The binder covers a surface of a cupin type-2 domain-containing protein from Oceanithermus that is made mostly of loops, with a few strand residues. Lysines and arginines abound there, alongside phenylalanines, prolines and a leucine. Every structure and change in binding described here is computed, not measured.

Target: MEVRTLRELVRFDAEKKQKIPIFDSPQLYYDLYTLLPGQRQRPFAFKRSDKIVYVLEGVLRASVDGESADLAAGQALRVPAGAVNSLENAGDEPVVALVVVAPHPQCPKRKKARPGLRPGAG

Starting binder: MKKYYKNDEAEMAALIEMIANTLTNLFNLSDRQNAQVKRALAKFSLEELREIYEHYVFDFTEEDLEELMQ

A model of the two together, with the target as the first chain:
């Protein structure tokens, strides 16, 4: 049994939003996001994973495939697999949110024997 | 990813953006590091960028990221 006191994990950084791990297993990961005013997550998509965002504090602006909403504390959003999403603190108060991604989007057991990350200089 | 782009340069720009933003999220990178990743990806061919985004971006390790950014 693993118990975490989320209040003790919360930290903010003036330079960028924070992605603070709570739990990470082969099945899923669970993070705290913290955003000062103006901080954001850039648009991207999980190909095979759903993302759940639950706002603990503040108001978080979310965009999913061109649709936007402001999420207040106590609201949750599901970003389905394949959907491009972004998050922003467009307000004037700090945001704290929980983010769950399931299934885990990365495969730590995957072999590293790929073509490599050399630029096309070959 | 939608396959109907005006030209190869438009597709390359879109792939660079999506790969860089994915890595930025997975590794919690700064804006400066995001820009550094985009510059590194700009050296890749369209075919390499397609392969990375479609098959590889979620399999990046910290070592792969370090290699890319050097």
């Amino acid at each position: 049994m693993e118990v975490r006191t989320l209040r003790e994990l919360v930290r903010f950084d003036a330079e960028k939003k924070q992605k603070i791990p709570i739990f990470d297993s082969p099945q899923l990961y669970y993070d705290l996001y913290t955003l000062l005013p103006g901080q954001r997550q850039r648009p991207f998509a999980f190909k095979r994973s759903d993302k759940i965002v639950y706002v603990l504090e503040g108001v978080l602006r979310a965009s999913v495939d061109g649709e936007s909403a402001d999420l207040a504390a106590g609201q949750a959003l599901r970003v389905p697999a394949g959907a491009v999403n972004s998050l922003e603190n467009a307000g004037d108060e700090p945001v704290v949110a929980l983010v769950v991604v399931a299934p885990h989007p990365q495969c730590p057991k995957r072999k590293k024997a790929r073509p490599g990350l050399r630029p096309g200089a070959g | 990813m939608k396959k109907y782009y005006k030209n190869d340069e438009a597709e390359m720009a879109a792939l660079i953006e999506m790969i860089a933003n994915t890595l930025t999220n997975l590794f919690n990178l700064s804006d400066r590091q995001n820009a550094q990743v985009k510059r590194a990806l700009a050296k890749f061919s369209l075919e390499e960028l397609r392969e990375i985004y479609e098959h590889y971006v979620f399999d990046f390790t910290e070592e792969d990221l370090e290699e890319l950014m050097q």

The binder is a helical miniprotein of 70 residues. Its first helix lies against target Arg42 to Phe44, while its third and fourth reach the target's C-terminal tail. All edits are to the binder, and each mutant is built on and compared with the reference, the best design so far.

## Mutant 1: p.Asn34Tyr

Binder Asn34, in helix 2, packs against target Arg42. With tyrosine in its place, predicted binding is essentially unchanged. The ring also rests on Arg42, and binder Lys38 is no longer close to that like charge, but neither brings a clear gain. The starting design remains the reference.

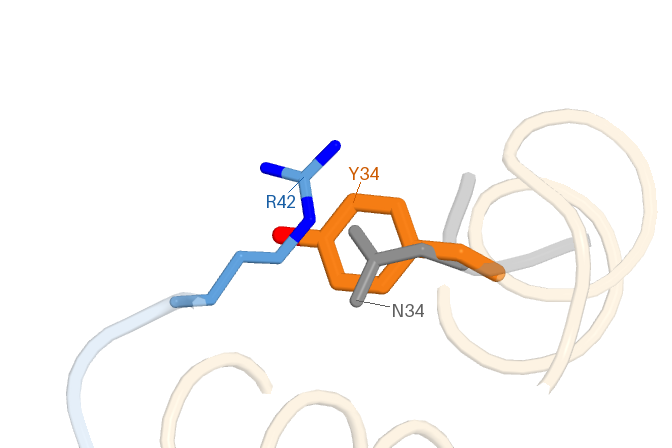
The p.Asn34Tyr edit beside target Arg42, with the old side chain gray, the new one orange and target residues blue. Dashes in these pictures mark polar contacts in a single prediction; a bond that most other predictions lack is treated as absent in the text.

## Mutant 2: p.Asn21Gln + p.Asn34Gln

Both binder asparagines lie against target Arg42, and Asn21, in helix 1, also hydrogen-bonds to the backbone of target Pro43. This mutant is predicted to bind far more weakly and is discarded. It cannot be placed reliably on the target. Glutamine's extra methylene may spoil a closely fitted bond at position 21, though neither edit is tested alone.

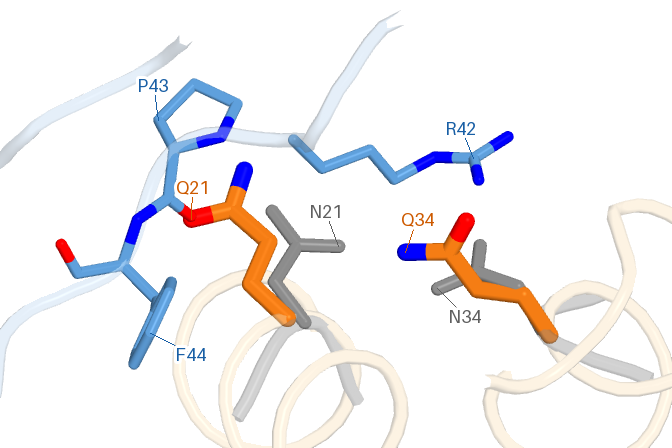
The p.Asn21Gln + p.Asn34Gln mutant laid onto the earlier design's pose, with target Arg42, Pro43 and Phe44.

## Mutant 3: p.Asn34His

Histidine replaces binder Asn34 at its contact with target Arg42. Predicted binding is improved, and His34 enters the reference. It still packs against Arg42, and binder Lys38 again loses its proximity to that charge. Tyrosine does both too, so the contacts do not explain the gain; the smaller ring may simply fit better.

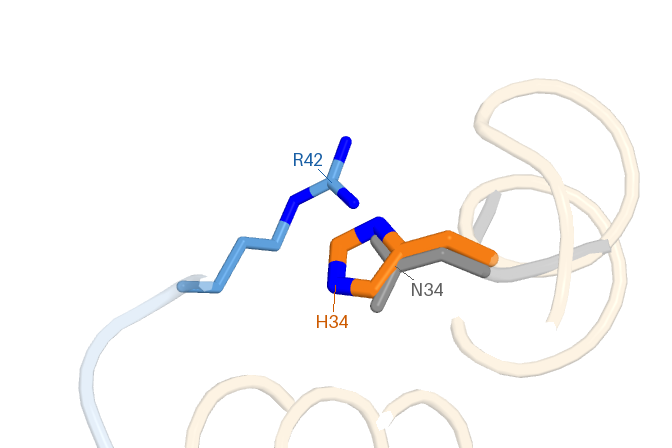
The p.Asn34His edit beside target Arg42.

## Mutant 4: p.Tyr56Glu

Binder Tyr56, in helix 3, lies along target Ala113, Arg114 and Pro115 and hydrogen-bonds to the Ala113 backbone. The mutant is expected to bind about as well as the reference, which stays. Glu56 only grazes the tail, while binder Glu67 gains a salt bridge to target Arg118, perhaps offsetting the lost packing.

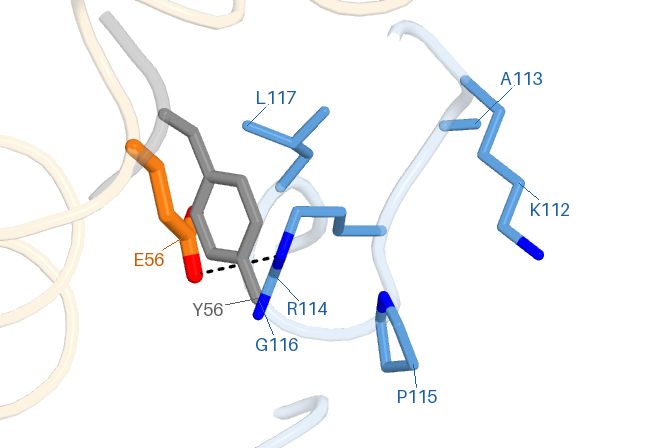
The p.Tyr56Glu edit with target Lys112 to Leu117.

## Mutant 5: p.Glu48Gln + p.Glu62Lys

Binder Glu48, in helix 3, brushes target Pro119 and Gly120; binder Glu62, in helix 4, has no lasting target contact. The pair leaves predicted binding much the same and is not kept. Gln48, whose amide can donate hydrogen bonds, reaches the backbone of target Arg118, while Lys62 stays out of contact. A bond this peripheral may be little better than one to water.

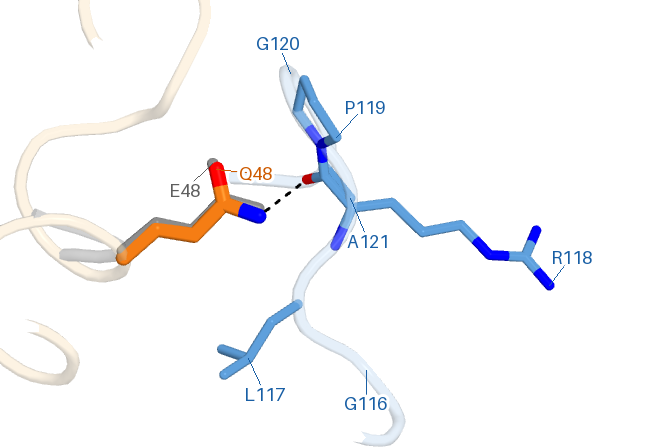
The p.Glu48Gln edit with target Gly116 to Ala121.

## Mutant 6: p.Tyr53Glu + p.Asp59His

In binder helix 3, Tyr53 packs against target Lys47 and makes a backbone hydrogen bond with it, while Asp59 skims target Gln106 and Arg110. No clear change in binding is predicted, so the reference stands. Glu53 forms a salt bridge with Lys47, and His59 leans on Arg110, possibly an even exchange for the tyrosine's contacts.

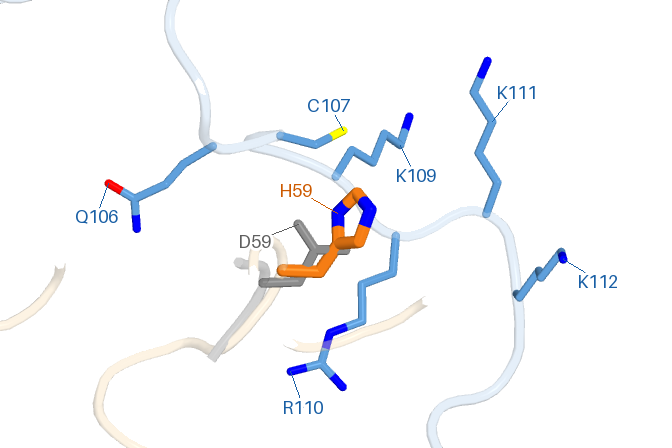
The p.Asp59His edit near target Gln106, Cys107 and Arg110.

## Mutant 7: p.Leu29Phe + p.Asp64Glu

Binder Leu29, in the loop after helix 1, lightly touches target Lys16. Binder Asp64, in helix 4, packs against target Arg114 and pairs with its charge. Predicted binding holds level, and neither edit is retained. Phe29 remains marginal and Glu64 preserves the salt bridge. Binder Asn25 trades its bond to target Tyr33 for contacts with target Gln41 and the Arg42 backbone, and binder Asn28 bonds to target Lys17, without evident net benefit.

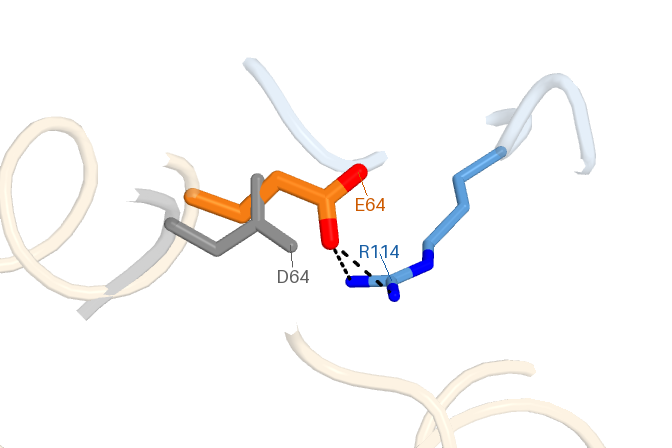
The p.Asp64Glu edit beside target Arg114.

## Mutant 8: p.Asn25Asp

Binder Asn25, in helix 1, hydrogen-bonds to target Tyr33 and rests on target Phe44. Aspartate makes little difference to predicted binding and is not adopted. Similar in shape, it keeps both contacts, which probably explains the tolerance. It adds a backbone hydrogen bond with target Lys19, and binder Asn28 gains a bond to target Lys16.

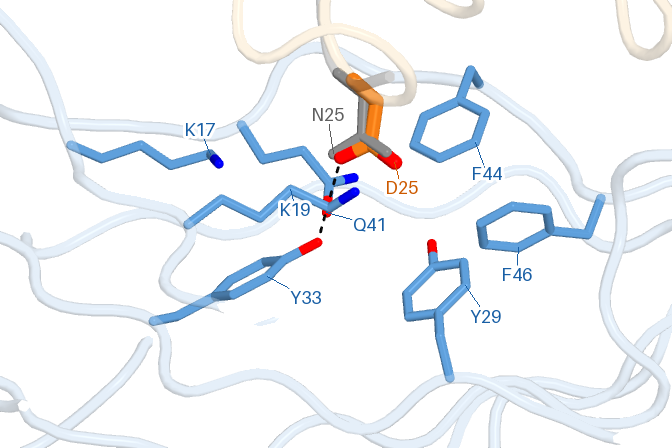
The p.Asn25Asp edit among target Lys17, Lys19, Tyr33 and Phe44.

## Mutant 9: p.Asp59Ser

Binder Asp59 makes only glancing contact with target Gln106 and Arg110. The serine mutant is expected to be neither a stronger nor a weaker binder, leaving the reference in place. Ser59 packs against Arg110, and binder Glu67 forms a salt bridge with target Arg114. The negative charge at position 59 appears dispensable.

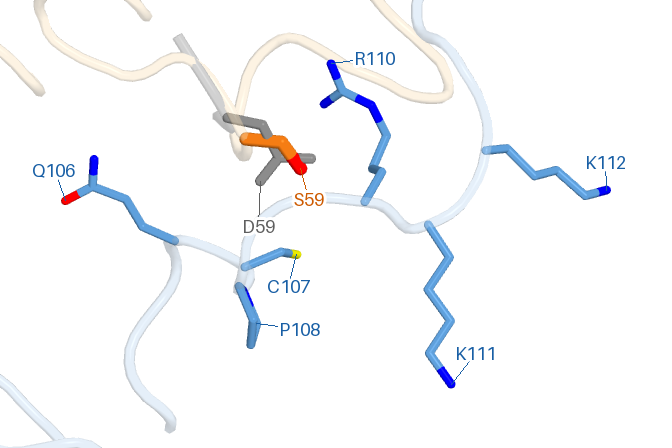
The p.Asp59Ser edit near target Gln106, Cys107 and Arg110.

## Mutant 10: p.Leu29Ala + p.Tyr56His

Binder Leu29 grazes target Lys16, while binder Tyr56 covers target Ala113 to Pro115 and bonds to the Ala113 backbone. This mutant is predicted to bind more tightly, and both edits join His34 in the reference.

Ala29 still only grazes Lys16, and His56 makes a backbone hydrogen bond with target Arg114. Binder Asn25 leaves target Tyr33 for the Arg42 backbone, and binder Asn28 bonds to both backbone and side chain of target Lys17. Smaller side chains may let the binder settle better, but neither edit is isolated, and mutant 7 shows a similar rearrangement without a gain.

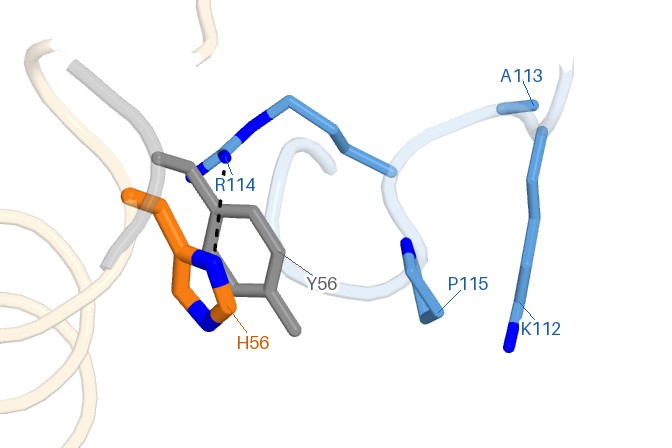
The p.Tyr56His edit with target Lys112 to Pro115.

## Mutant 11: p.Asn25Asp + p.Glu48Gln

Binder Asn25 now packs against target Gln41 and Phe44 and bonds to the Arg42 backbone; binder Glu48 skims target Arg118 to Gly122. Predicted binding is reduced, and the pair is dropped. Gln48 bonds to the backbone of target Arg118 and Gly120. Asp25 forms a salt bridge with target Lys17 but loses Gln41 and Arg42, and binder Asn28 loses its bond to the Lys17 backbone. These losses may outweigh the gains.

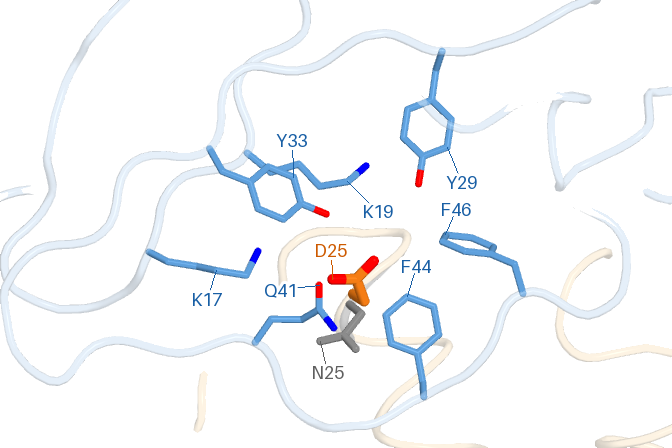
The p.Asn25Asp edit among target Lys17, Tyr33, Gln41 and Phe44.

## Mutant 12: p.Asn25Asp

Here the only edit is to binder Asn25, with its contacts to target Gln41, Arg42 and Phe44. The mutant is expected to be a weaker binder, so Asn25 stays. Asp25 again pairs with target Lys17, and binder Asn28 loses its bonds to that lysine. Unlike asparagine, aspartate's side chain cannot donate a hydrogen bond to a backbone carbonyl. That may matter now that position 25 engages Arg42, which it does not in mutant 8.

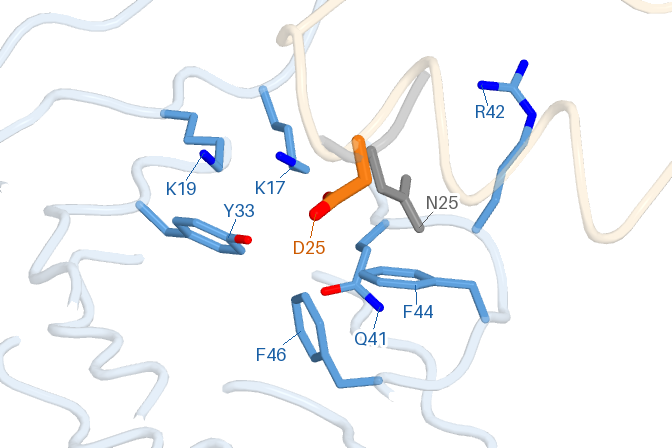
The p.Asn25Asp edit among target Lys17, Gln41, Arg42 and Phe44.

## Mutant 13: p.Phe60Met

Binder Phe60, in the loop before helix 4, packs against target Arg114 and Leu117. Methionine leaves predicted binding about where it is and is not carried forward. Met60 only brushes target Gln106 and Leu117, but binder Glu67 now lies against Leu117, perhaps compensating for the ring.

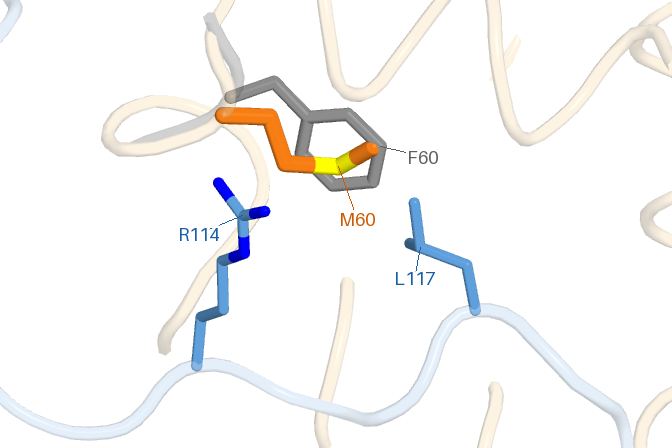
The p.Phe60Met edit with target Arg114 and Leu117.

## Mutant 14: p.Glu48Gln + p.Asp59Ser

Binder Glu48 grazes the end of the target's tail, and binder Asp59 now packs against target Arg110 and forms a salt bridge with it. Binding is predicted to be comparable, and the reference is retained. Gln48 bonds to the backbone of target Arg118 and Gly120, while Ser59 only skims target Arg110 and Arg114. Either the effects cancel or both are small.

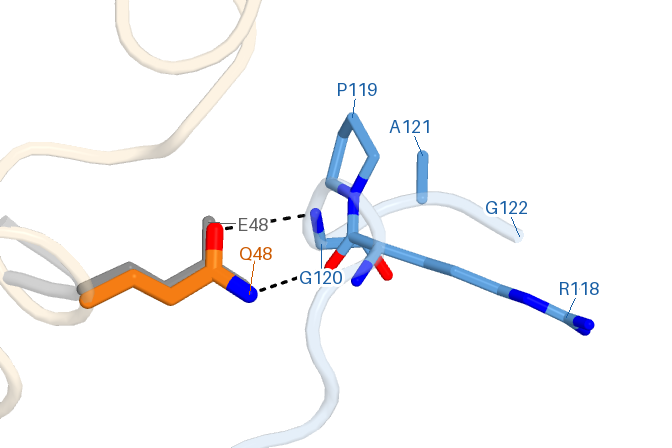
The p.Glu48Gln edit with target Arg118 to Gly122.

## Mutant 15: p.Asn28Trp

Binder Asn28, in the loop after helix 1, hydrogen-bonds with target Lys16 and Lys17 and packs against target Lys19. With tryptophan, predicted binding is greatly reduced, and the edit is rejected. Trp28 holds no lasting contact with the target. The bulky indole probably cannot fit where the small amide does, nor reproduce its hydrogen bonds.

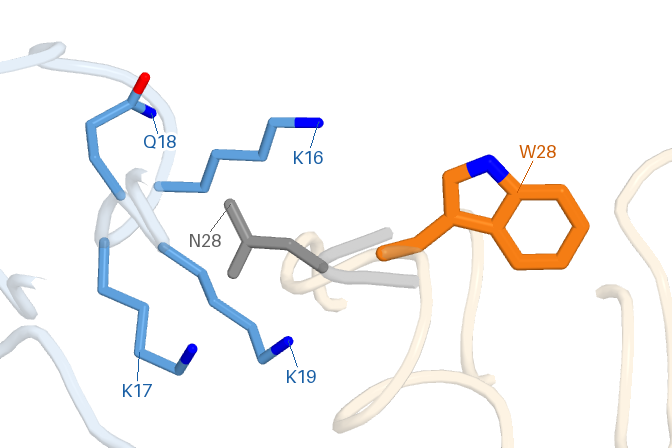
The p.Asn28Trp edit with target Lys16 to Lys19.

## Mutant 16: p.Glu48Gln + p.Phe60Met

Binder Glu48 lightly touches target Arg118 to Gly122, while binder Phe60 rests on target Arg114 and Leu117. The mutant is expected to roughly match the reference, which stays. Gln48 bonds to the backbone of target Arg118, Gly120 and Ala121, and Met60 makes a backbone hydrogen bond with target Gln106. Bonds to a probably mobile tail may buy little.

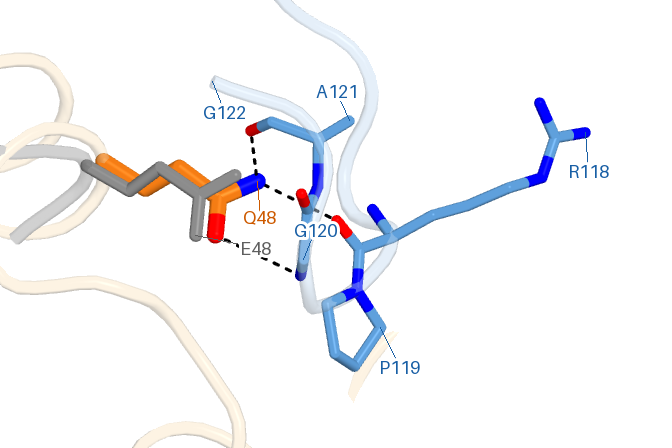
The p.Glu48Gln edit along target Arg118 to Gly122.

## Mutant 17: p.Asp64Glu

Binder Asp64 packs against target Arg114 and Leu117. Lengthening it leaves predicted binding effectively unchanged, so Asp64 remains. Glu64 keeps the Leu117 contact and forms a salt bridge with Arg114, whose benefit may be offset by shedding water and restraining a longer side chain.

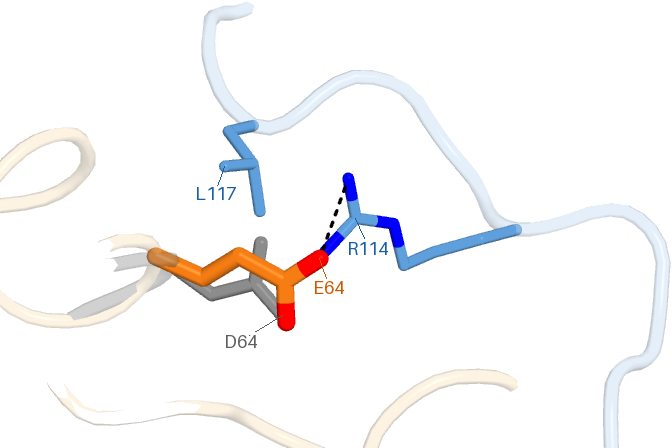
The p.Asp64Glu edit with target Arg114 and Leu117.

## Mutant 18: p.Glu48Pro

Proline replaces binder Glu48, which brushes target Arg118 to Gly122. Predicted binding shows no real shift, and the reference is kept. Pro48 has no persistent target contact, suggesting that this side chain contributes little.

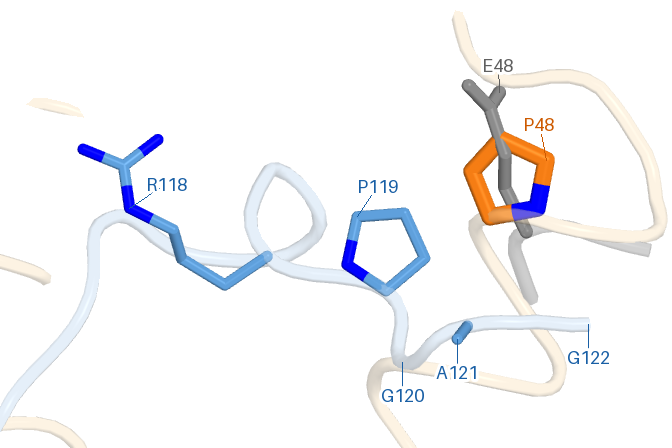
The p.Glu48Pro edit beside target Arg118 to Gly122.

## What this target wants

The best design is mutant 10, carrying p.Leu29Ala + p.Asn34His + p.Tyr56His. It is predicted to bind far more tightly than the starting design, with a confidently modelled interface.

Final binder: MKKYYKNDEAEMAALIEMIANTLTNLFNASDRQHAQVKRALAKFSLEELREIYEHHVFDFTEEDLEELMQ

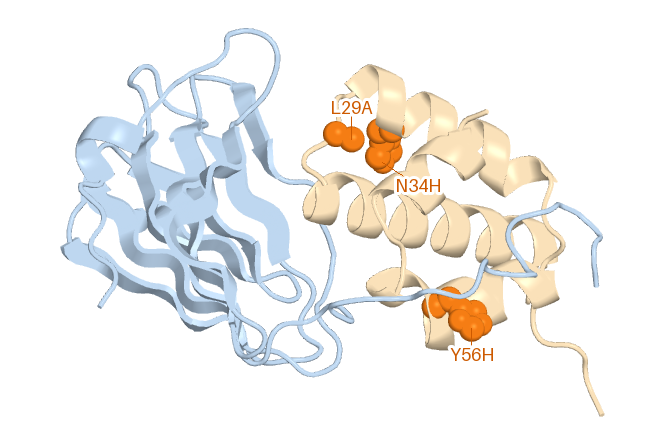
The final complex, with the target pale blue, the binder pale orange and side chains that differ from the start as orange spheres.

The predictions favor small amides at binder positions 21, 25 and 28, hydrogen-bonding to the target backbone at Pro43, Arg42 and Lys17, although the evidence for Asn21 comes from a double edit. They also favor histidine at 34 against target Arg42, and Ala29 together with His56.

Other modelled contacts are never edited, so their importance is inferred. Binder Met18 and Thr22 cover target Phe44, binder Phe58 packs against target Phe46 and Pro105, and binder Phe44 lies along target Leu117 to Pro119. Binder Asp31 supplies an acid for target Arg42. Binder positions 48, 59, 60 and 64 tolerate the replacements tried.

The predictions argue against tryptophan at binder position 28, against glutamine at 21 and 34 together, and against aspartate at 25 once that position bonds to the target's Arg42 backbone. Basic as this surface is, they favor preserving closely fitted hydrogen bonds over adding salt bridges.